# Reshaping an antibody Fv against a DUF192 protein

The starting design is an antibody Fv that lays its CDR-H3 loop across a DUF192 domain-containing protein from Hyphomicrobiales.

Target: MIETVSGEARRFAMEYAITVGEREQGLMGRKLLGPDEGMIFDFGATQSAVMWMKNTILSLDMLFVNEKGEVVGVAERTQPYSEDIIPSPGPVRYVIEINGGRAQALGITPGSRVVQGLRPPS

Starting Fv: VH: QVQLVESGGGVVQPGRSLRLSCAASGFTFSDYNMHWVRQAPGKGLEWVAVISYDGKKKYYTDSVKGRFTISRDNSKNTLYLQMNTLRAEDTAVYYCARDFQIVRPPKFHILPVWGKGTTVTVSS VL: DIQMTQSPSSLSASVGDRVTITCRASQSISKMFNWYQQKPGKAPKLLIYAADSLESGVPSRFSGSGSGTDFTLTISSLQPEDFATYYCQQFKSNTVTFGGGTKVEIK

Folding the sequences together gives this model.
């Protein structure tokens, strides 16, 4: 669950990419992603990150999230199949990927907070 | 604390072999691509090789192809460089370096973590 | 291999000066480009990744710019600790190449 700067609650059903293999696969080849579905990448430690859209059919929004759960940057409507690199805006622990355009539609901006669900249920 | 420590350098004659080791600590070694970079005395940096996190992909600079082999043992958190048929021009400080975090698919060669280096001298 | 040409090979500047170092790639590499700093007797240190992203802990007086073939490292106000050699590096191909280096000397 993500809380916007204005206090609105936004709920998503998330897949988790925690292992190297899961993060390497990501959403590559995925043809469908529901409007309230996404993927959380957990790098296991706070660090600078670089993403890209290679082999990715869907347009995605990328939310860069620090250790505290704060959204510190958003890359909107990334281009399918692009091999251009998308660096994080400084050190982050998580990246959340959702359908392209959903961040704007839901008012998810830097300063938004992930209040629940950064880690999978144990 | 993230640390890379190289060892195995020394003085050898041309045509001989050496094996370098790089001991990794403070991070999950098996999550990262690893590199060797060398620097000849008074010269610039020269990239030597990279190995993928799972050991399945290896790339080399042209001057070492067929002579050097990069490898890793993820159970021992150790990176290796087997250097065969050494030449005078292989004389350098050899650095172990860790790549950026792997995300889809790995092609990033950005080196935020370096060892202190080990010196290889090839002289007759 | 992609050739990286740095200029100048060396320069001298005073504390407080604005310093500019350039690097040219032999073919377009988009922003698949980094800057490193190396002080004598030390390992290189990543300064800037992806052409213009500042690595954590690097002072804000350092900045990078460029895309394609022409890249610039700028030090807005040179400090005594910035005496070092600076290297550019491409990662467009699976085989990495560095530039020849730029030695910065402080007067």

Numbering runs sequentially along each chain. All structures and binding changes here come from computation, with nothing measured at the bench.

Heavy-chain V103 rests on target F43 and M51, while its neighbour R104 forms a salt bridge with target E97 and hydrogen-bonds to the target's W52 backbone. Heavy-chain F100 and F108 flank them, both touching target V50. The light chain covers target S48, W52, I85 and P87. Each design is compared with the template, the best design so far.

## Heavy-chain S30T + P106F, light-chain Y49L + F91L

Together these leave computed binding about level. Heavy-chain F106 trades target E24 for W52, and T30 remains marginal. Light-chain L49 gives up the tyrosine's hydrogen bond to target S48 and its packing on S48 and V50, touching P87 instead, while L91 draws back from target I85. These contacts look negotiable, though gains could be masking losses.

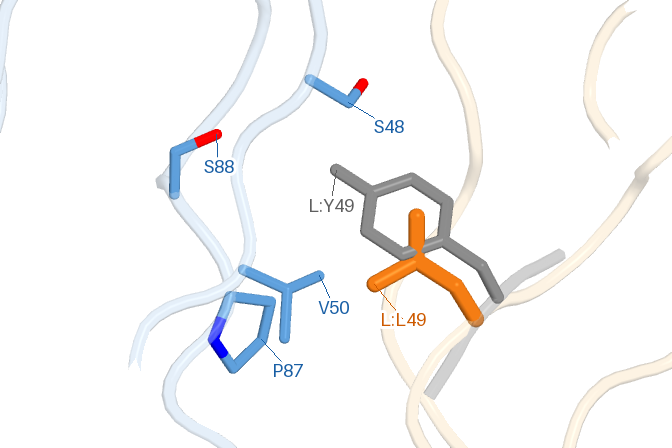
Light-chain Y49L near target S48, V50 and P87, with the old side chain gray, the new one orange and the target blue. Dashes in these pictures mark polar contacts in a single prediction; only those that persist from model to model count as bonds in the text.

## Heavy-chain I110E

Predicted affinity falls sharply, and the model cannot place the Fv reliably. The isoleucine only grazes target V50, so lost contact explains little. A carboxylate may be costly beside that nonpolar side chain, or the isoleucine may support the loop's shape.

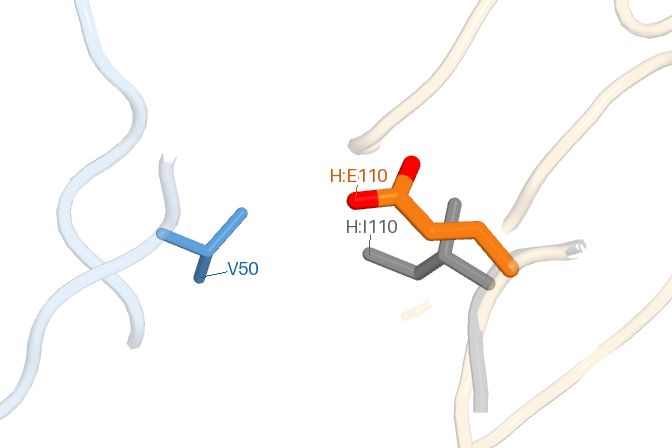
Heavy-chain I110E beside target V50.

## Heavy-chain P105S

This mutation is predicted to be harmless. Proline packs against target W52 and K54 and makes a backbone hydrogen bond to W52; serine only brushes them. The ring appears dispensable, but with no gain the template stays.

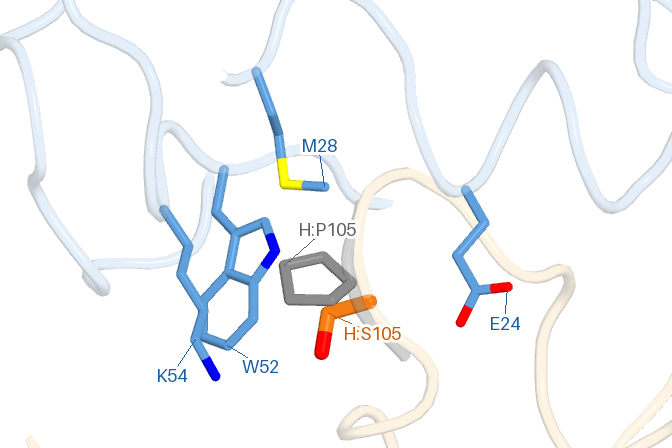
Heavy-chain P105S near target E24, W52 and K54.

## Heavy-chain D31N + R104S + P106G + I110H

This is a much poorer predicted binder, with no dependable binding mode. The mutations remove the charges that pair heavy-chain D31 with target R23 and heavy-chain R104 with target E97. Glycine may also loosen the loop, and position 110 again turns polar. No single cause can be separated out.

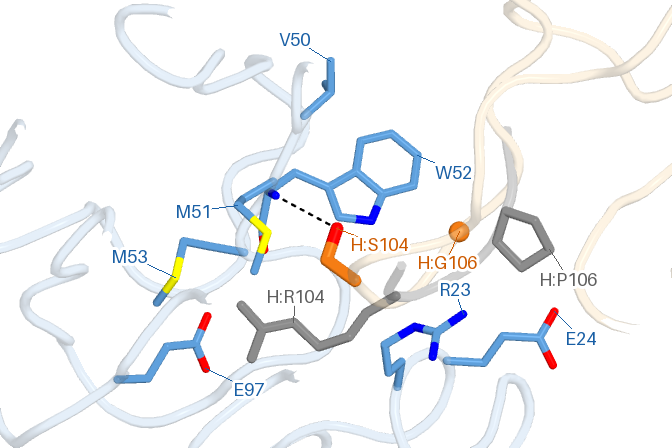
Heavy-chain R104S + P106G near target E24, W52 and E97.

## Heavy-chain F100G + V103I + R104Y

Computed binding drops steeply, leaving the complex uncertain. Glycine deletes the ring that covers target S48, A49 and V50, and tyrosine cannot supply a positive charge to target E97. Either could outweigh whatever the more conservative V103I does.

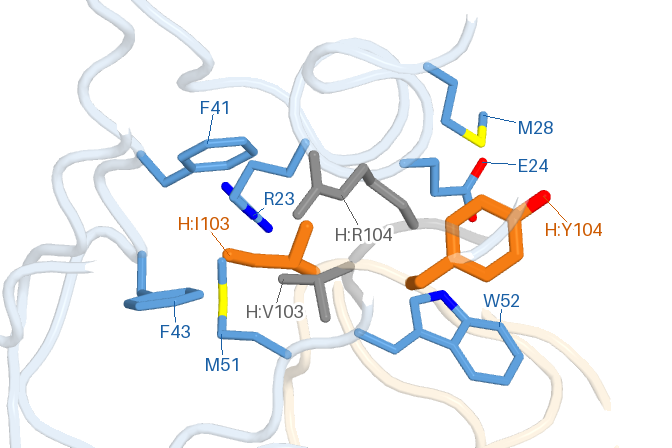
Heavy-chain R104Y + V103I near target F41, F43, M51 and W52.

## Light-chain M32F

Predicted affinity hardly moves. Phenylalanine lies against target W52 and I85 just as methionine does, suggesting that either hydrophobic side chain serves.

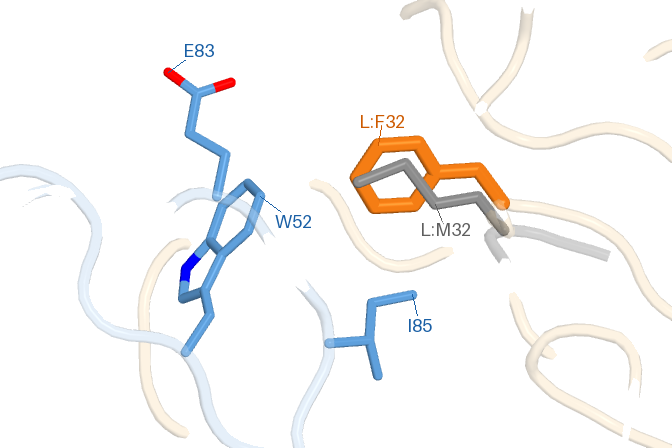
Light-chain M32F beside target W52 and I85.

## Light-chain S53Q

The longer side chain is predicted to be neutral. Like serine, it touches target P87, and its amide finds no hydrogen-bond partner on the target. The salt bridge from heavy-chain D31 to target R23 disappears without evident cost.

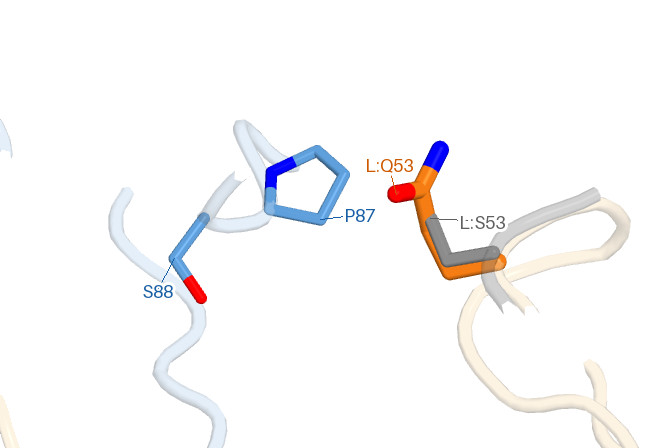
Light-chain S53Q near target P87 and S88.

## Light-chain F91L

On its own, this leaves computed binding essentially unchanged. Leucine scarcely reaches target I85, where phenylalanine packs, so that contact probably contributes little.

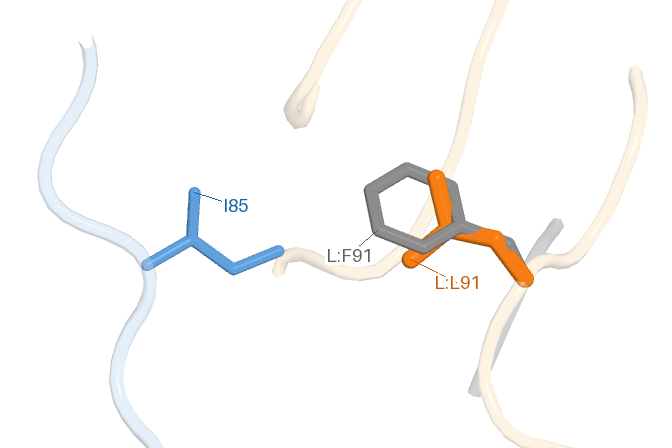
Light-chain F91L beside target I85.

## Heavy-chain Q101E + R104Y, light-chain Y49W

The combination is predicted to be very harmful, and no reliable complex emerges. Heavy-chain Q101 hydrogen-bonds to target R23 and the F43 backbone; glutamate cannot donate to a backbone carbonyl. The arginine's pairing with target E97 also goes, and light-chain W49 brings more bulk to the site by target S48. Any of these might contribute.

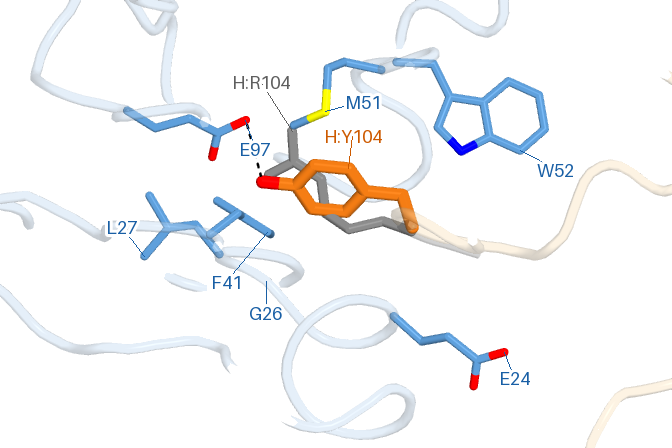
Heavy-chain R104Y near target F41, W52 and E97.

## Heavy-chain V103I + P105S + P106K, light-chain S53A

Predicted affinity rises, and this design becomes the template. Heavy-chain I103 keeps target F43 and M51, extends to F41 and R23, and makes a backbone hydrogen bond to W52. Heavy-chain K106 adds a salt bridge to target E24, which proline merely touches. Heavy-chain S105 sits on target W52, and light-chain A53 stays on target P87.

Fuller hydrophobic packing and the new charge pair are both plausible explanations. P105S is neutral alone, but the other mutations are not isolated.

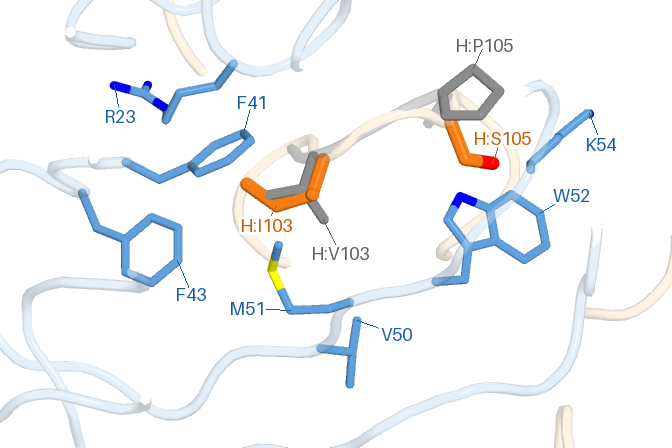
Heavy-chain V103I + P105S near target F41, F43, M51 and W52.

## Heavy-chain F100M + I102S, light-chain V96A

This is a better predicted binder, and all three mutations carry forward. Heavy-chain M100 covers target S48, A49 and V50 as phenylalanine does. Position 102 leaves target V20 and E24 for V50, and its neighbours Q101 and I103 now hydrogen-bond to V50, backbone to backbone. Heavy-chain I103 also reaches target V95.

The loop seems to settle against the target's main chain, perhaps outweighing the polar contacts lost from heavy-chain D31, Y53 and Q101. Light-chain 96 has no consistent target contact either way, and the credit cannot be divided.

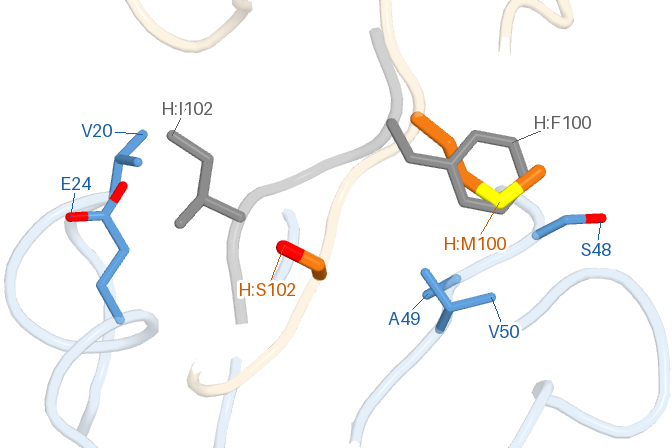
Heavy-chain F100M + I102S near target V20, E24, S48 and V50.

## Heavy-chain S102I + R104Y, light-chain M32F + Y49V

Computed binding goes down a long way. Heavy-chain Y104 packs extensively, against target L27, F41 and M51 among others, yet offers E97 only a hydrogen bond in place of the salt bridge. Heavy-chain I102 returns to target V20 and E24, and Q101 loses its backbone bond to V50. Light-chain V49 sheds most of the tyrosine's contacts, while F32 keeps the methionine's. Added packing apparently cannot offset the combined losses.

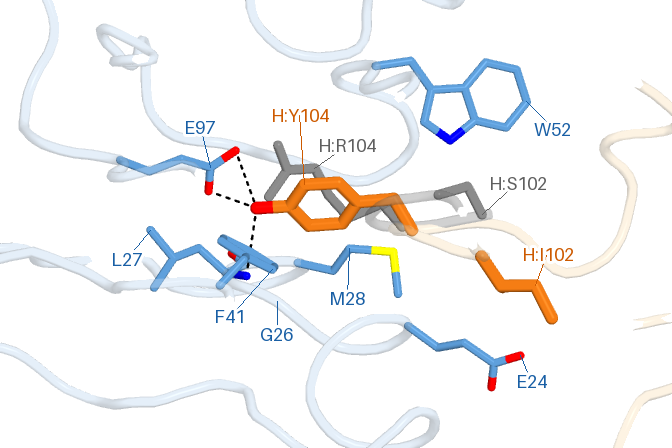
Heavy-chain R104Y + S102I near target E24, L27, F41 and E97.

## Heavy-chain D31Y + I103S, light-chain Y49H

Predicted affinity falls heavily. Heavy-chain S103 puts a small polar group among target F41, F43 and M51 and no longer reaches V95, and the backbone pairing with V50 is lost. That is the likeliest cause, though light-chain H49 also pulls away from target S48, V50 and P87. Heavy-chain Y31 simply stays on target V20.

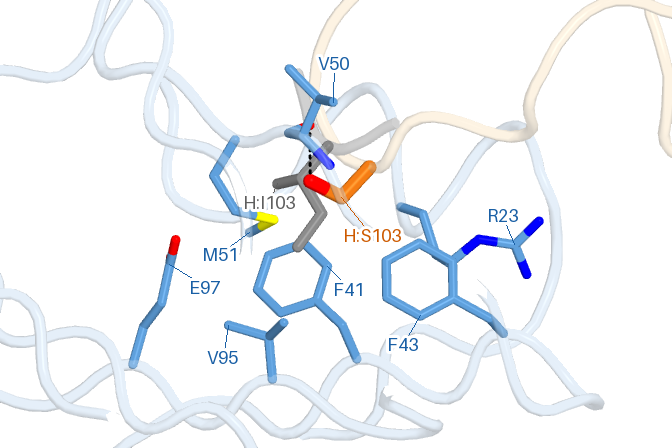
Heavy-chain I103S among target F41, F43, M51 and V95.

## Light-chain M32F

In the current template, this again makes no real difference to computed binding. Both residues contact target W52 and I85, and methionine stays.

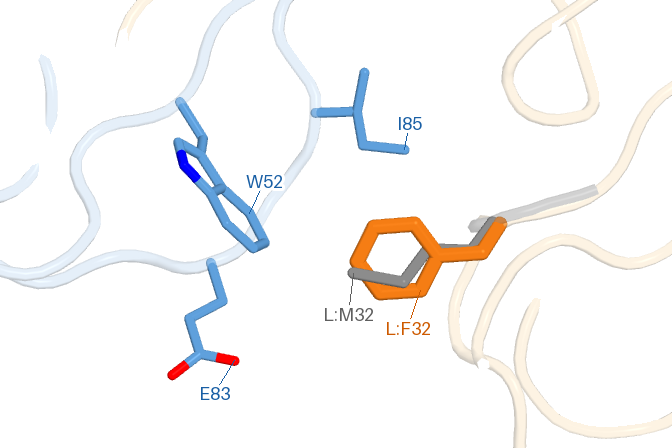
Light-chain M32F next to target W52 and I85.

## Heavy-chain D99Q

This mutation is predicted to be helpful and joins the template. Neither side chain holds a steady target contact. Elsewhere, heavy-chain F108 picks up target M51 and Q101 loses its hydrogen bond to target R23. The contacts do not really explain the gain; removing a charge at the base of CDR-H3 may help the loop seat itself.

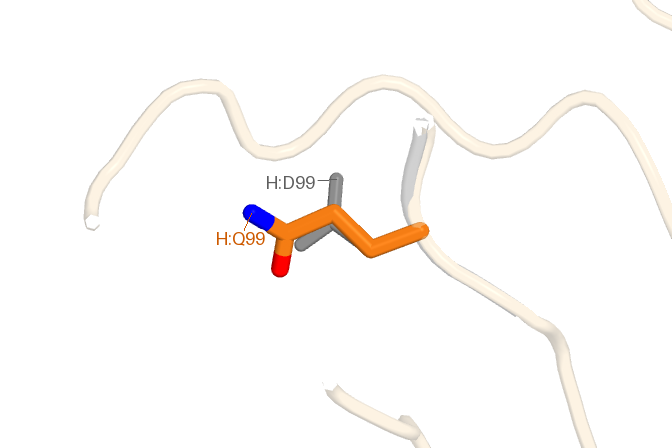
Heavy-chain D99Q, with no target residue near enough to be shown.

## Heavy-chain Y53R + F108T, light-chain Y49D

The result is a far poorer predicted binder, and the Fv shifts on the target. Heavy-chain T108 keeps only target V50, abandoning M51, W52 and I85. Light-chain D49 hydrogen-bonds to target S48 but loses the ring's packing. Heavy-chain R53 gains a salt bridge to target E24, which seemingly cannot make up for so much uncovered nonpolar surface.

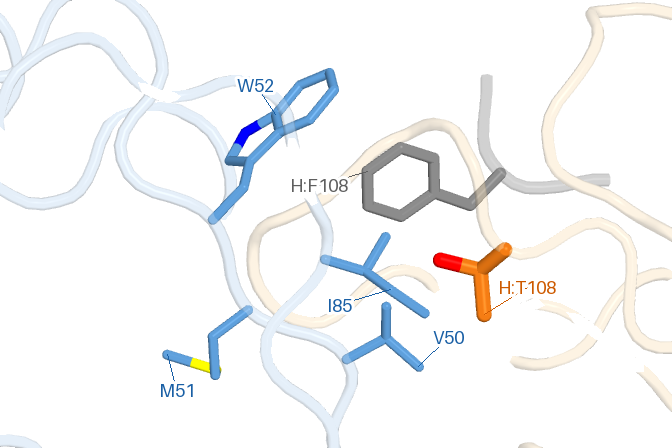
Heavy-chain F108T near target V50, M51, W52 and I85.

## The resulting design

The best design carries heavy-chain D99Q + F100M + I102S + V103I + P105S + P106K and light-chain S53A + V96A. Its predicted binding is far better than the starting design's, and its interface is modelled with confidence.

Final Fv: VH: QVQLVESGGGVVQPGRSLRLSCAASGFTFSDYNMHWVRQAPGKGLEWVAVISYDGKKKYYTDSVKGRFTISRDNSKNTLYLQMNTLRAEDTAVYYCARQMQSIRSKKFHILPVWGKGTTVTVSS VL: DIQMTQSPSSLSASVGDRVTITCRASQSISKMFNWYQQKPGKAPKLLIYAADALESGVPSRFSGSGSGTDFTLTISSLQPEDFATYYCQQFKSNTATFGGGTKVEIK

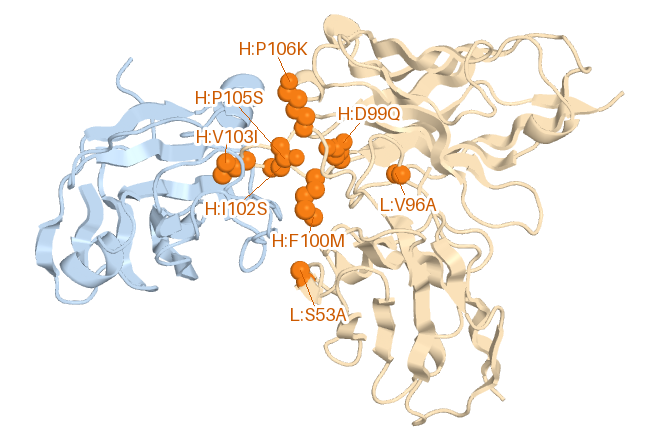
The whole final complex, with the target pale blue, the Fv pale orange and the changed side chains as orange spheres.

## What this target wants

The predictions favor a CDR-H3 that pairs its backbone with target V50 and W52. Heavy-chain 103 suits a branched hydrophobe, here isoleucine, against target F41, F43, M51 and V95. Heavy-chain 104 favors arginine facing target E97: every design replacing it fares much worse, although each carries other mutations too.

Around that core, the favored heavy-chain residues are methionine or phenylalanine at 100, phenylalanine at 108 and isoleucine at 110, all by target V50. Serine at 102 and lysine at 106 accompany predicted gains, and glutamine beats aspartate at 99 on its own.

Light-chain 32, 53 and 91 and heavy-chain 105 tolerate the changes tried. Light-chain 49 is safest as tyrosine, though leucine is tolerated in one combination. The predictions argue against glutamate at heavy-chain 110 and, less directly, against small or polar replacements at heavy-chain 100, 103 and 108.